# Designing a nanobody against a gamma-glutamylcyclotransferase family protein

The target is a gamma-glutamylcyclotransferase family protein from Gammaproteobacteria.

Target sequence: MEHLVFVYGTLRQGESNHFLLRDSQFLGFWTTPPDYALYDLGEYPGMIPGRESICGEVYAVNETCLAALDKLEDIPVEYRREVMNTTFGHAWVYIYQDKSKLKNHIPSGDWCNR

Starting nanobody, numbered sequentially along its chain: QVQLQESGGGLVQAGGSLRLSCTTSGFTFSRYFISWFRQAPGEEREFVGAILIIVDIADYADSVKGRFTISRDNAKNTFYLQMNSLKTEDTAVYYCAASGPHGYRLPSSYNYWGQGTQVTVSS

Predicted starting complex, target first:
């Protein structure tokens, strides 16, 4: 089964964890509706509900890849998966869980231009 | 204190195999890479391969893909580089390193380094 995933941080093109997606199909760049906020946690970002648009990328991934992403995101402890509507279809997104760790707001909504 | 120490280097004939070890202590990097680099005399350090700890998935340089494998033993806090089908151009000092969060193929991405172990492949 194939899943869509919206990625906004270290999984994006040029970022440290992107190699996990190198065999997955890139569908395109996408910017969310103004329903989120993005924070720099030091070594990776966290996205939470808010009122801003977040820049990201959508990929089609298989079950094996999705399992690796869930492990990377430490589901359900550090992040949780939610469904998001994108122009490419319904996609998973990883939402950060611990609000006490949110330190540095990223006003641009773009981890890659932070 | 994070410490990395390589072992297992030595002399081996071309076509042979060798397994390097990288023993770690003080290491708590769930989201980081452990990597192997190598440096031949007069050359810059070259990426060999890296394993992303939390998912246990590795990436390799094209020159070693299919011949080298990174693995680990959590009980011993040890990572391995299994090197098969060795060639004379694999001769180098091999280093293990632990990265910060940005990139894994460049030496500048790594905060912690071992002292190195010599691998010599004779023809």
């Amino acid at each position: 089964m194939e899943h869509l995933v919206f990625v906004y941080g270290t999984l994006r093109q040029g970022e440290s964890n992107h190699f996990l997606l190198r065999d997955s199909q890139f569908l395109g760049f996408w910017t969310t509706p103004p329903d989120y906020a993005l924070y720099d946690l030091g070594e990776y970002p966290g996205m939470i509900p808010g009122r801003e648009s977040i820049c990201g990328e959508v990929y089609a991934v298989n079950e094996t890849c999705l399992a690796a992403l869930d492990k990377l995101e430490d589901i359900p402890v550090e992040y949780r998966r939610e469904v998001m509507n994108t122009t490419f279809g319904h996609a998973w997104v990883y939402i950060y869980q611990d609000k006490s760790k949110l330190k540095n707001h990223i006003p641009s909504g773009d981890w890659c231009n932070r | 204190q994070v410490q990395l120490q390589e072992s297992g280097g030595g002399l081996v004939q071309a076509g042979g195999s060798l397994r390097l070890s990288c023993t770690t202590s003080g290491f708590t990097f769930s989201r980081y890479f452990i990597s192997w680099f190598r440096q031949a005399p007069g050359e810059e350090r070259e990426f060999v391969g890296a394993i992303l700890i939390i998912v246990d998935i590795a990436d390799y340089a094209d020159s070693v893909k299919g011949r080298f494998t990174i693995s680990r033993d959590n009980a011993k806090n040890t990572f391995y580089l299994q090197m098969n089908s060795l060639k004379t151009e694999d001769t180098a000092v091999y280093y293990c390193a632990a990265s910060g969060p940005h990139g894994y193929r460049l030496p500048s991405s790594y905060n912690y380094w071992g002292q190195g172990t010599q691998v010599t492949v004779s023809s």

Every structure and binding outcome described here is a computed prediction, and none is a measurement.

## CDR1 and CDR2

What happens when the starting nanobody takes on S30D+V55T+I57K? It is predicted to bind more weakly, so the starting design remains the reference, the best design so far and the basis of the next variant. The mutations add an acid to CDR1 and replace two hydrophobic CDR2 side chains with a polar and a charged one. Neither design can be placed reliably on the target, so contacts cannot explain the difference.

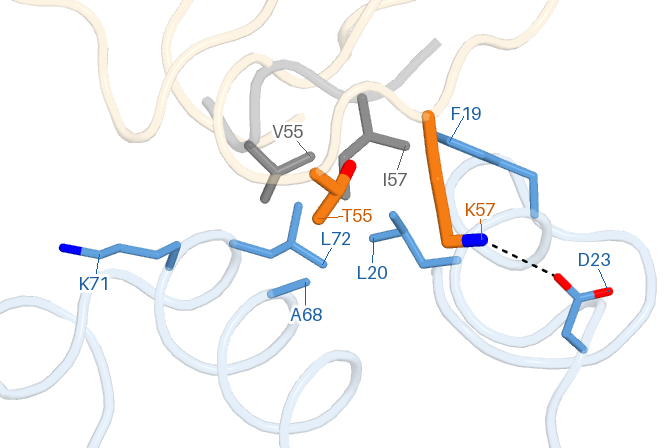
I57K and V55T are shown with the target's Phe19, Leu20, Ala68 and Lys71, with old side chains gray, new ones orange and target residues blue. Only one of the repeated predictions is pictured each time, with dashes for its possible hydrogen bonds; the text goes by what most predictions agree on, which may be fewer bonds.

How about R31S+Y32L+I57M? This variant is also predicted to bind more weakly than the reference, and it is set aside. CDR1 gives up a positive charge and an aromatic ring, while position 57 stays hydrophobic but becomes more flexible. With both binding modes uncertain, we cannot tell which change matters.

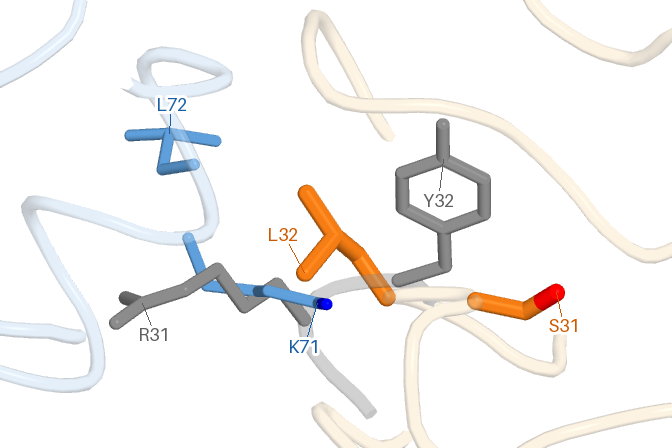
R31S and Y32L appear with the target's Lys71 and Leu72, the old binder being laid onto the new pose.

What would you expect of F29L+F33Y+I57A? The variant is predicted to bind more tightly and becomes the reference. It also settles into a definite position. The binder's Tyr33 rests against the target's Phe19 and hydrogen-bonds to the target's Asn17. Tyrosine suits such a site because it offers both a ring for packing and a hydroxyl, which phenylalanine lacks.

The binder's small Ala57 only grazes the target's Phe19 and Leu20, and its Leu29 makes no lasting contact. Tyr33 is a plausible source of the gain, but this variant cannot separate the three mutations.

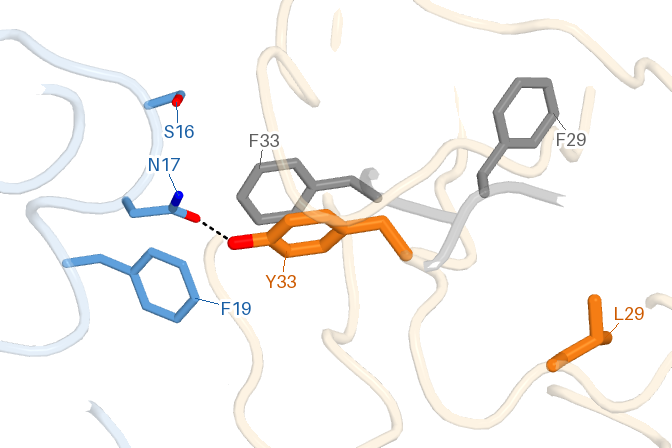
F33Y and F29L are shown with the target's Ser16, Asn17 and Phe19.

## CDR3, with positions in the other loops

What does P101T+G103S+Y104P do in CDR3? The nanobody is predicted to bind more weakly, and the reference stands. In the reference, the backbones of the binder's Pro101 and Gly103 hydrogen-bond to the target's Asn17 and Ser16, respectively. The binder's Tyr104 bonds to the backbone of that serine and lies against both it and the target's Phe19.

The variant has no dependable placement. Proline restricts a backbone and glycine frees it, so these exchanges may reshape a loop that binds partly through its main chain.

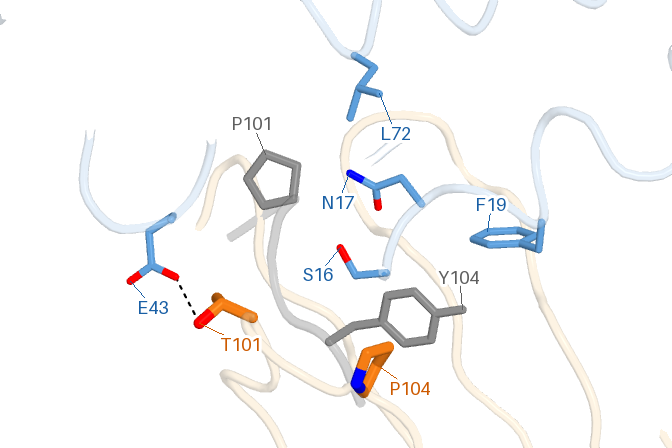
Y104P and P101T are shown with target residues including Ser16, Asn17 and Phe19.

Where does R31N+A57K+H102G take us? It is predicted to bind far more weakly, and it is dropped. In the reference, the binder's Arg31 hydrogen-bonds to the backbone of the target's Lys71 and Leu72, and lies against the target's Asp74 in a salt bridge. The binder's His102 leans on the target's Tyr44.

Asparagine lacks arginine's reach and charge, glycine has no ring, and lysine brings a charge to where the binder's Ala57 brushed a hydrophobic patch. Any of these could explain why the variant loses its defined binding mode.

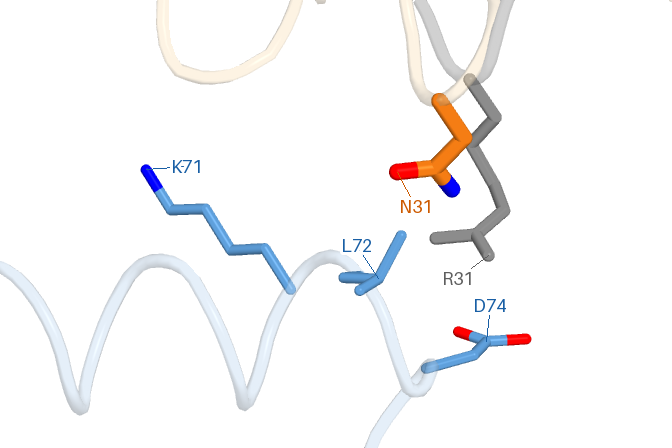
R31N appears with the target's Lys71, Leu72 and Asp74, the variant being laid onto the earlier design's pose.

And S30D+P107S+N111G? This combination is predicted to bind more tightly, and all three mutations are carried forward. None of these positions holds a consistent contact with the target before or after, so the contacts do not explain the gain. Removing a proline and adding a glycine may let CDR3 settle differently.

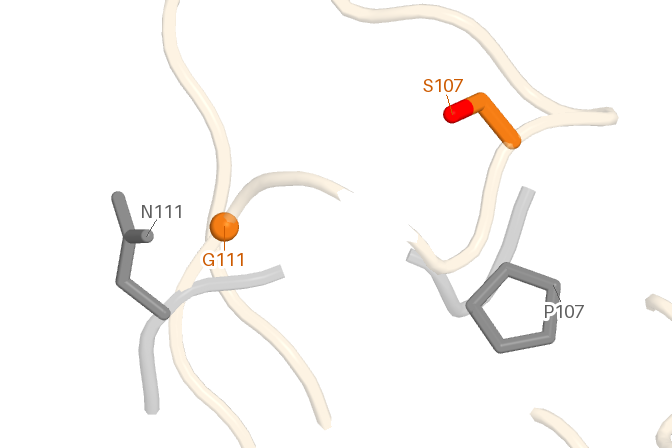
N111G and P107S are shown, with no target residue close enough to be drawn.

How does the new reference respond to R31S+I54V+P101G? The variant is predicted to bind far more weakly and is discarded. Its position on the target becomes uncertain. Serine is probably too short to reproduce the bonds of the binder's Arg31. Valine trims the binder's Ile54, which rested on the target's Lys71, and glycine loosens the backbone that bonded to the target's Asn17. Each variant lacking Arg31 has fared worse, though always with other mutations alongside.

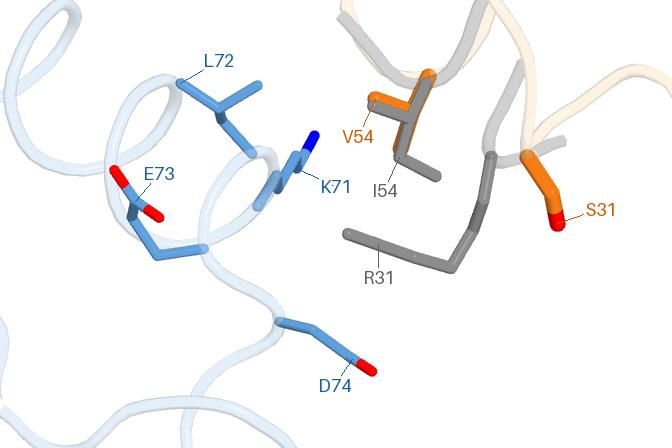
R31S and I54V appear with the target's Lys71, Leu72, Glu73 and Asp74, the variant being laid onto the earlier design's pose.

What about Y110D on its own? It is predicted to bind more tightly and becomes the reference. The binder's Tyr110 only skimmed the target's Glu43, and Asp110 now puts a negative charge close to that same acid. Like charges should repel, so this contact does not account for the result. The gain belongs to this one mutation, but it may arise indirectly, perhaps through the shape of CDR3.

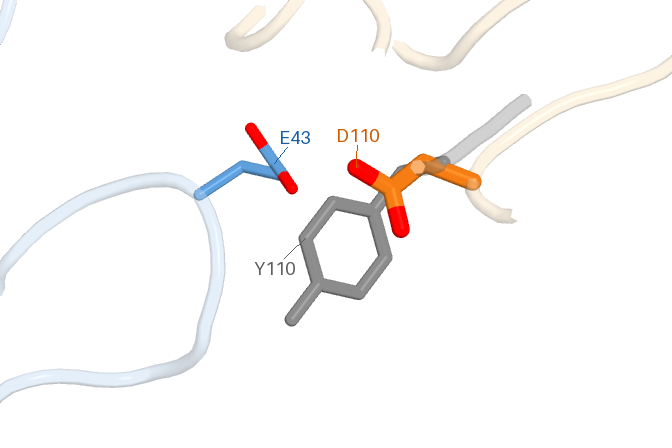
Y110D is shown with the target's Glu43.

## Position 33 and the CDR2 loop

What follows from Y33F alone? The nanobody is predicted to bind far more weakly, so tyrosine stays. The binder's Phe33 still sits against the target's Phe19, but the hydrogen bond to the target's Asn17 is gone. So is a bond from the backbone of the binder's His102 to the target's Ser16. Only a hydroxyl has been removed, which suggests that ring packing is not enough here and that the link to Asn17 helps anchor the interface.

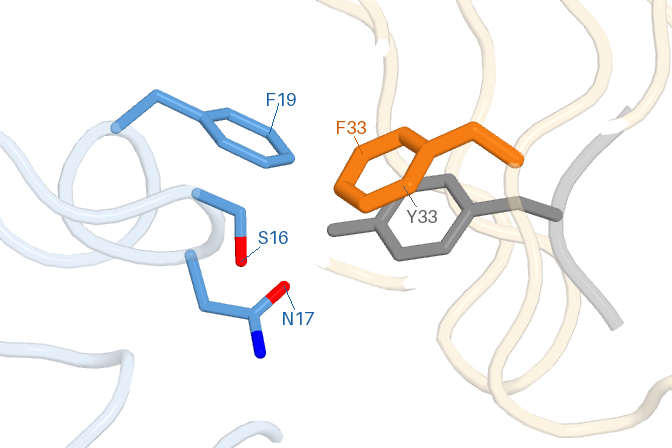
Y33F is shown with the target's Ser16, Asn17 and Phe19.

How would Y33N+I54G+A58Y fare? It is predicted to bind far more weakly, leaving the reference in place, and no reliable arrangement emerges. Asparagine can form hydrogen bonds, but it is shorter than tyrosine and has no ring to offer the target's Phe19. Glycine at binder position 54 removes the side chain that met the target's Lys71, and tyrosine adds bulk at 58, whose backbone bonded to the target's Arg22. The loss cannot be assigned to any one of them.

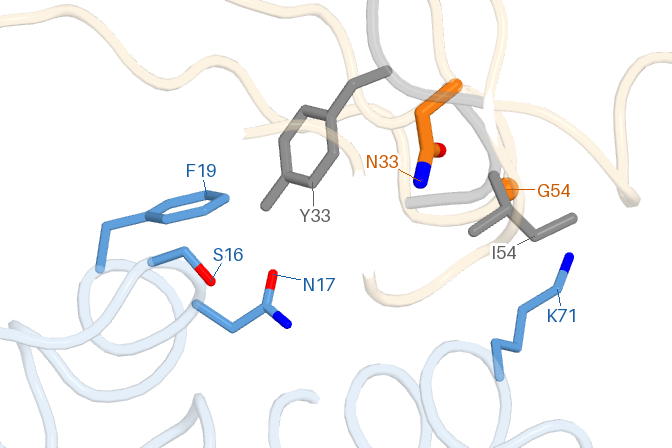
Y33N and I54G are shown with the target's Ser16, Asn17, Phe19 and Lys71.

What does A58I do by itself? Predicted binding is about the same, and the reference keeps alanine. The binder's Ile58 makes the same backbone hydrogen bond to the target's Arg22 as Ala58. Both residues supply the same main-chain atoms, which probably explains why the larger side chain matters so little.

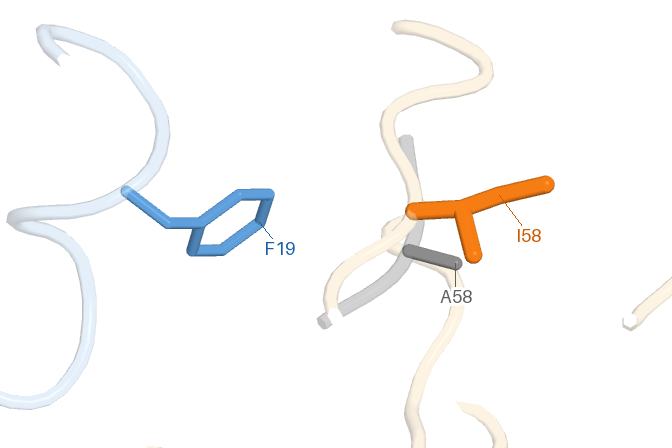
A58I is shown with the target's Phe19.

What is your guess for Y33F+V55M+H102Y? This variant is predicted to bind far more weakly and is not kept. In the reference, the binder's Val55 nestles against the target's Ala68 and Lys71, while its His102 touches the target's Tyr44 and Leu72 and bonds through its backbone to the target's Ser16. Both side chains grow, and the binding mode becomes unclear. Crowding is possible, but Y33F alone already causes a large loss, so we learn little about the other two mutations.

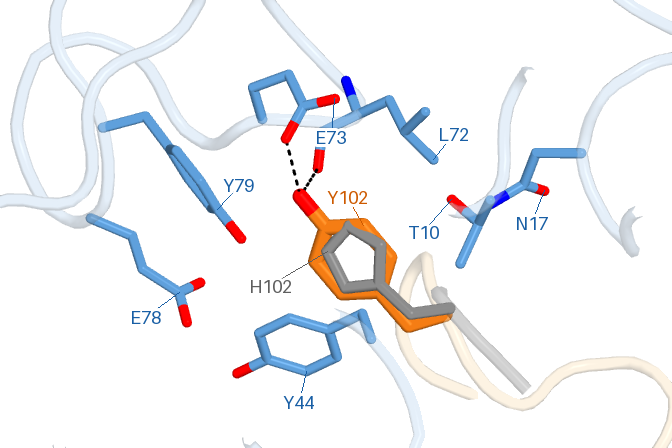
H102Y is shown with target residues including Asn17, Tyr44, Leu72 and Tyr79.

## CDR3 around position 106 and CDR2 from 55 to 59

What comes of L106P? The variant is predicted to bind more tightly and takes over as the reference. Neither leucine nor proline stays in contact with the target, yet the interface shifts. The binder's Ser107 gains a hydrogen bond to the target's Glu43, and its Tyr33 now also presses against the target's Asn17.

Meanwhile, the binder loses the salt bridge from Arg31 to the target's Asp74, the packing of Ile54 against the target's Lys71, and the backbone bond from His102 to the target's Ser16. Proline may hold CDR3 in a shape that more than repays those losses.

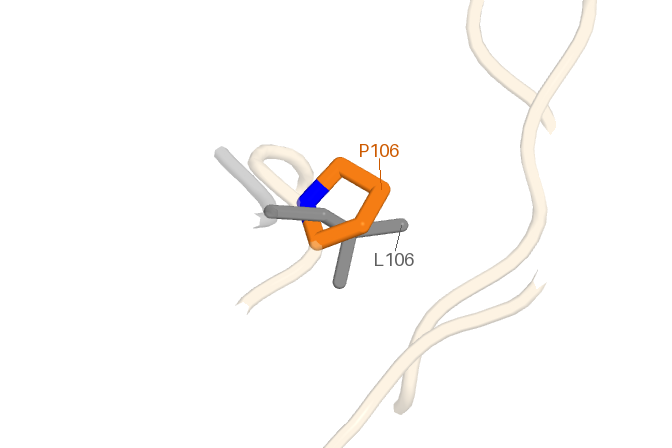
L106P is shown, with no target residue near enough to be drawn.

How does A58M compare? It is predicted to bind about as tightly as the reference, which is retained. The binder's Met58 keeps the backbone bond to the target's Arg22, again suggesting a tolerant position. The binder's Asp110 stops resting against the target's Glu43, at no evident cost.

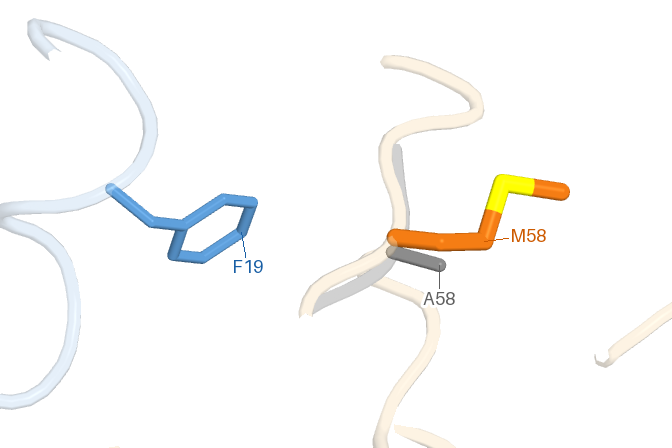
A58M is shown with the target's Phe19.

And what of V55A? With this mutation the nanobody is predicted to bind far more weakly, so valine stays. The binder's Val55 fits against Ala68 and Lys71 on a target helix, whereas Ala55 makes only glancing contact with the target's Leu20 and Ala68. Lysine has a long hydrocarbon stem, and valine's branched side chain plausibly fills the space beside it in a way alanine cannot.

Elsewhere, the binder's Tyr33 and Asp110 lose their packing against the target's Asn17 and Glu43, respectively. Its Ile54 regains the target's Lys71 and its His102 regains the bond to the target's Ser16, but these evidently do not compensate.

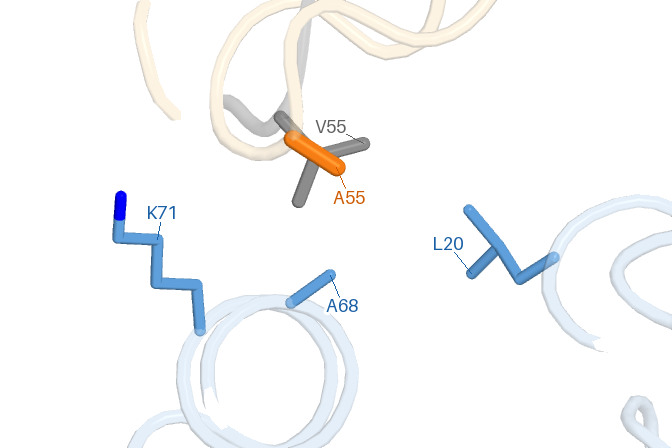
V55A is shown with the target's Leu20, Ala68 and Lys71.

Where does A58G+D59F+S109N land? Predicted binding is essentially unchanged, and the reference stays. The binder's Gly58 preserves the backbone bond to the target's Arg22. Its Phe59 lies against the target's Phe19, as Asp59 did, but gives up the salt bridge to Arg22. Its Asn109 loses the faint touch that serine had with the target's Glu43.

The binder's Tyr33 and His102 gain hydrogen bonds to the target's Ser16, while its Val55, Ala57 and Asp110 lose packing against the target's Lys71, Phe19 and Glu43, respectively. These gains and losses may simply cancel.

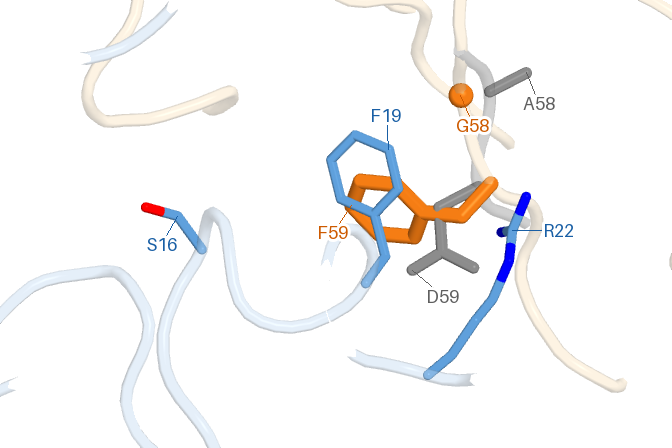
D59F and A58G are shown with the target's Ser16, Phe19 and Arg22.

## The interface as a whole

The best design overall carries F29L+S30D+F33Y+I57A+L106P+P107S+Y110D+N111G. It is predicted to bind far more tightly than the starting nanobody, and its interface is modelled with confidence.

Final sequence: QVQLQESGGGLVQAGGSLRLSCTTSGFTLDRYYISWFRQAPGEEREFVGAILIIVDAADYADSVKGRFTISRDNAKNTFYLQMNSLKTEDTAVYYCAASGPHGYRPSSSDGYWGQGTQVTVSS

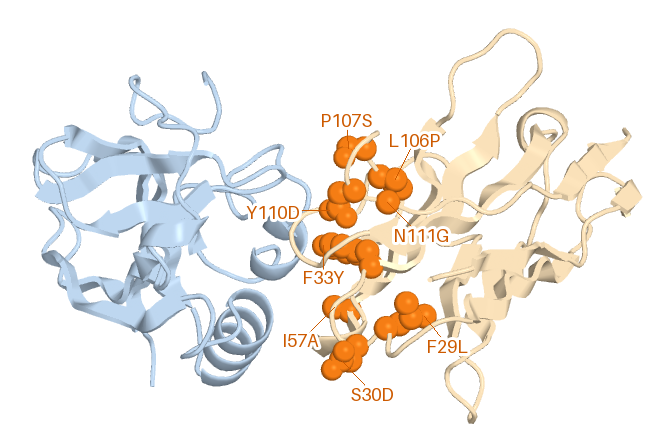
The whole final complex is shown with the target pale blue, the binder pale orange and the side chains that differ from the start as orange spheres.

So what does this target want from a binder? The predictions most clearly favor tyrosine at binder position 33, with a ring for the target's Phe19 and a hydroxyl for its Asn17, and a compact, branched hydrophobic side chain, valine, at 55 against the target's helix. Single mutations support both. Less directly, they favor the long arginine at 31, which reaches the backbone of the target's Lys71 and Leu72, although its salt bridge appears dispensable.

In CDR3, the predictions favor keeping Pro101, His102, Gly103 and Tyr104, the stretch that meets the target's Ser16, Asn17 and Tyr44, though these were changed only in combinations. They also favor the binder's Pro106 and Asp110, possibly for loop shape, with Ser107 offering a hydrogen bond to the target's Glu43. Binder position 58 works through its backbone and accepts alanine, isoleucine or methionine about equally.

The predictions argue against removing the hydroxyl at 33 or shrinking 55 to alanine and, more tentatively, against shortening Arg31, placing lysine at 57 or rearranging the proline and glycine between 101 and 104.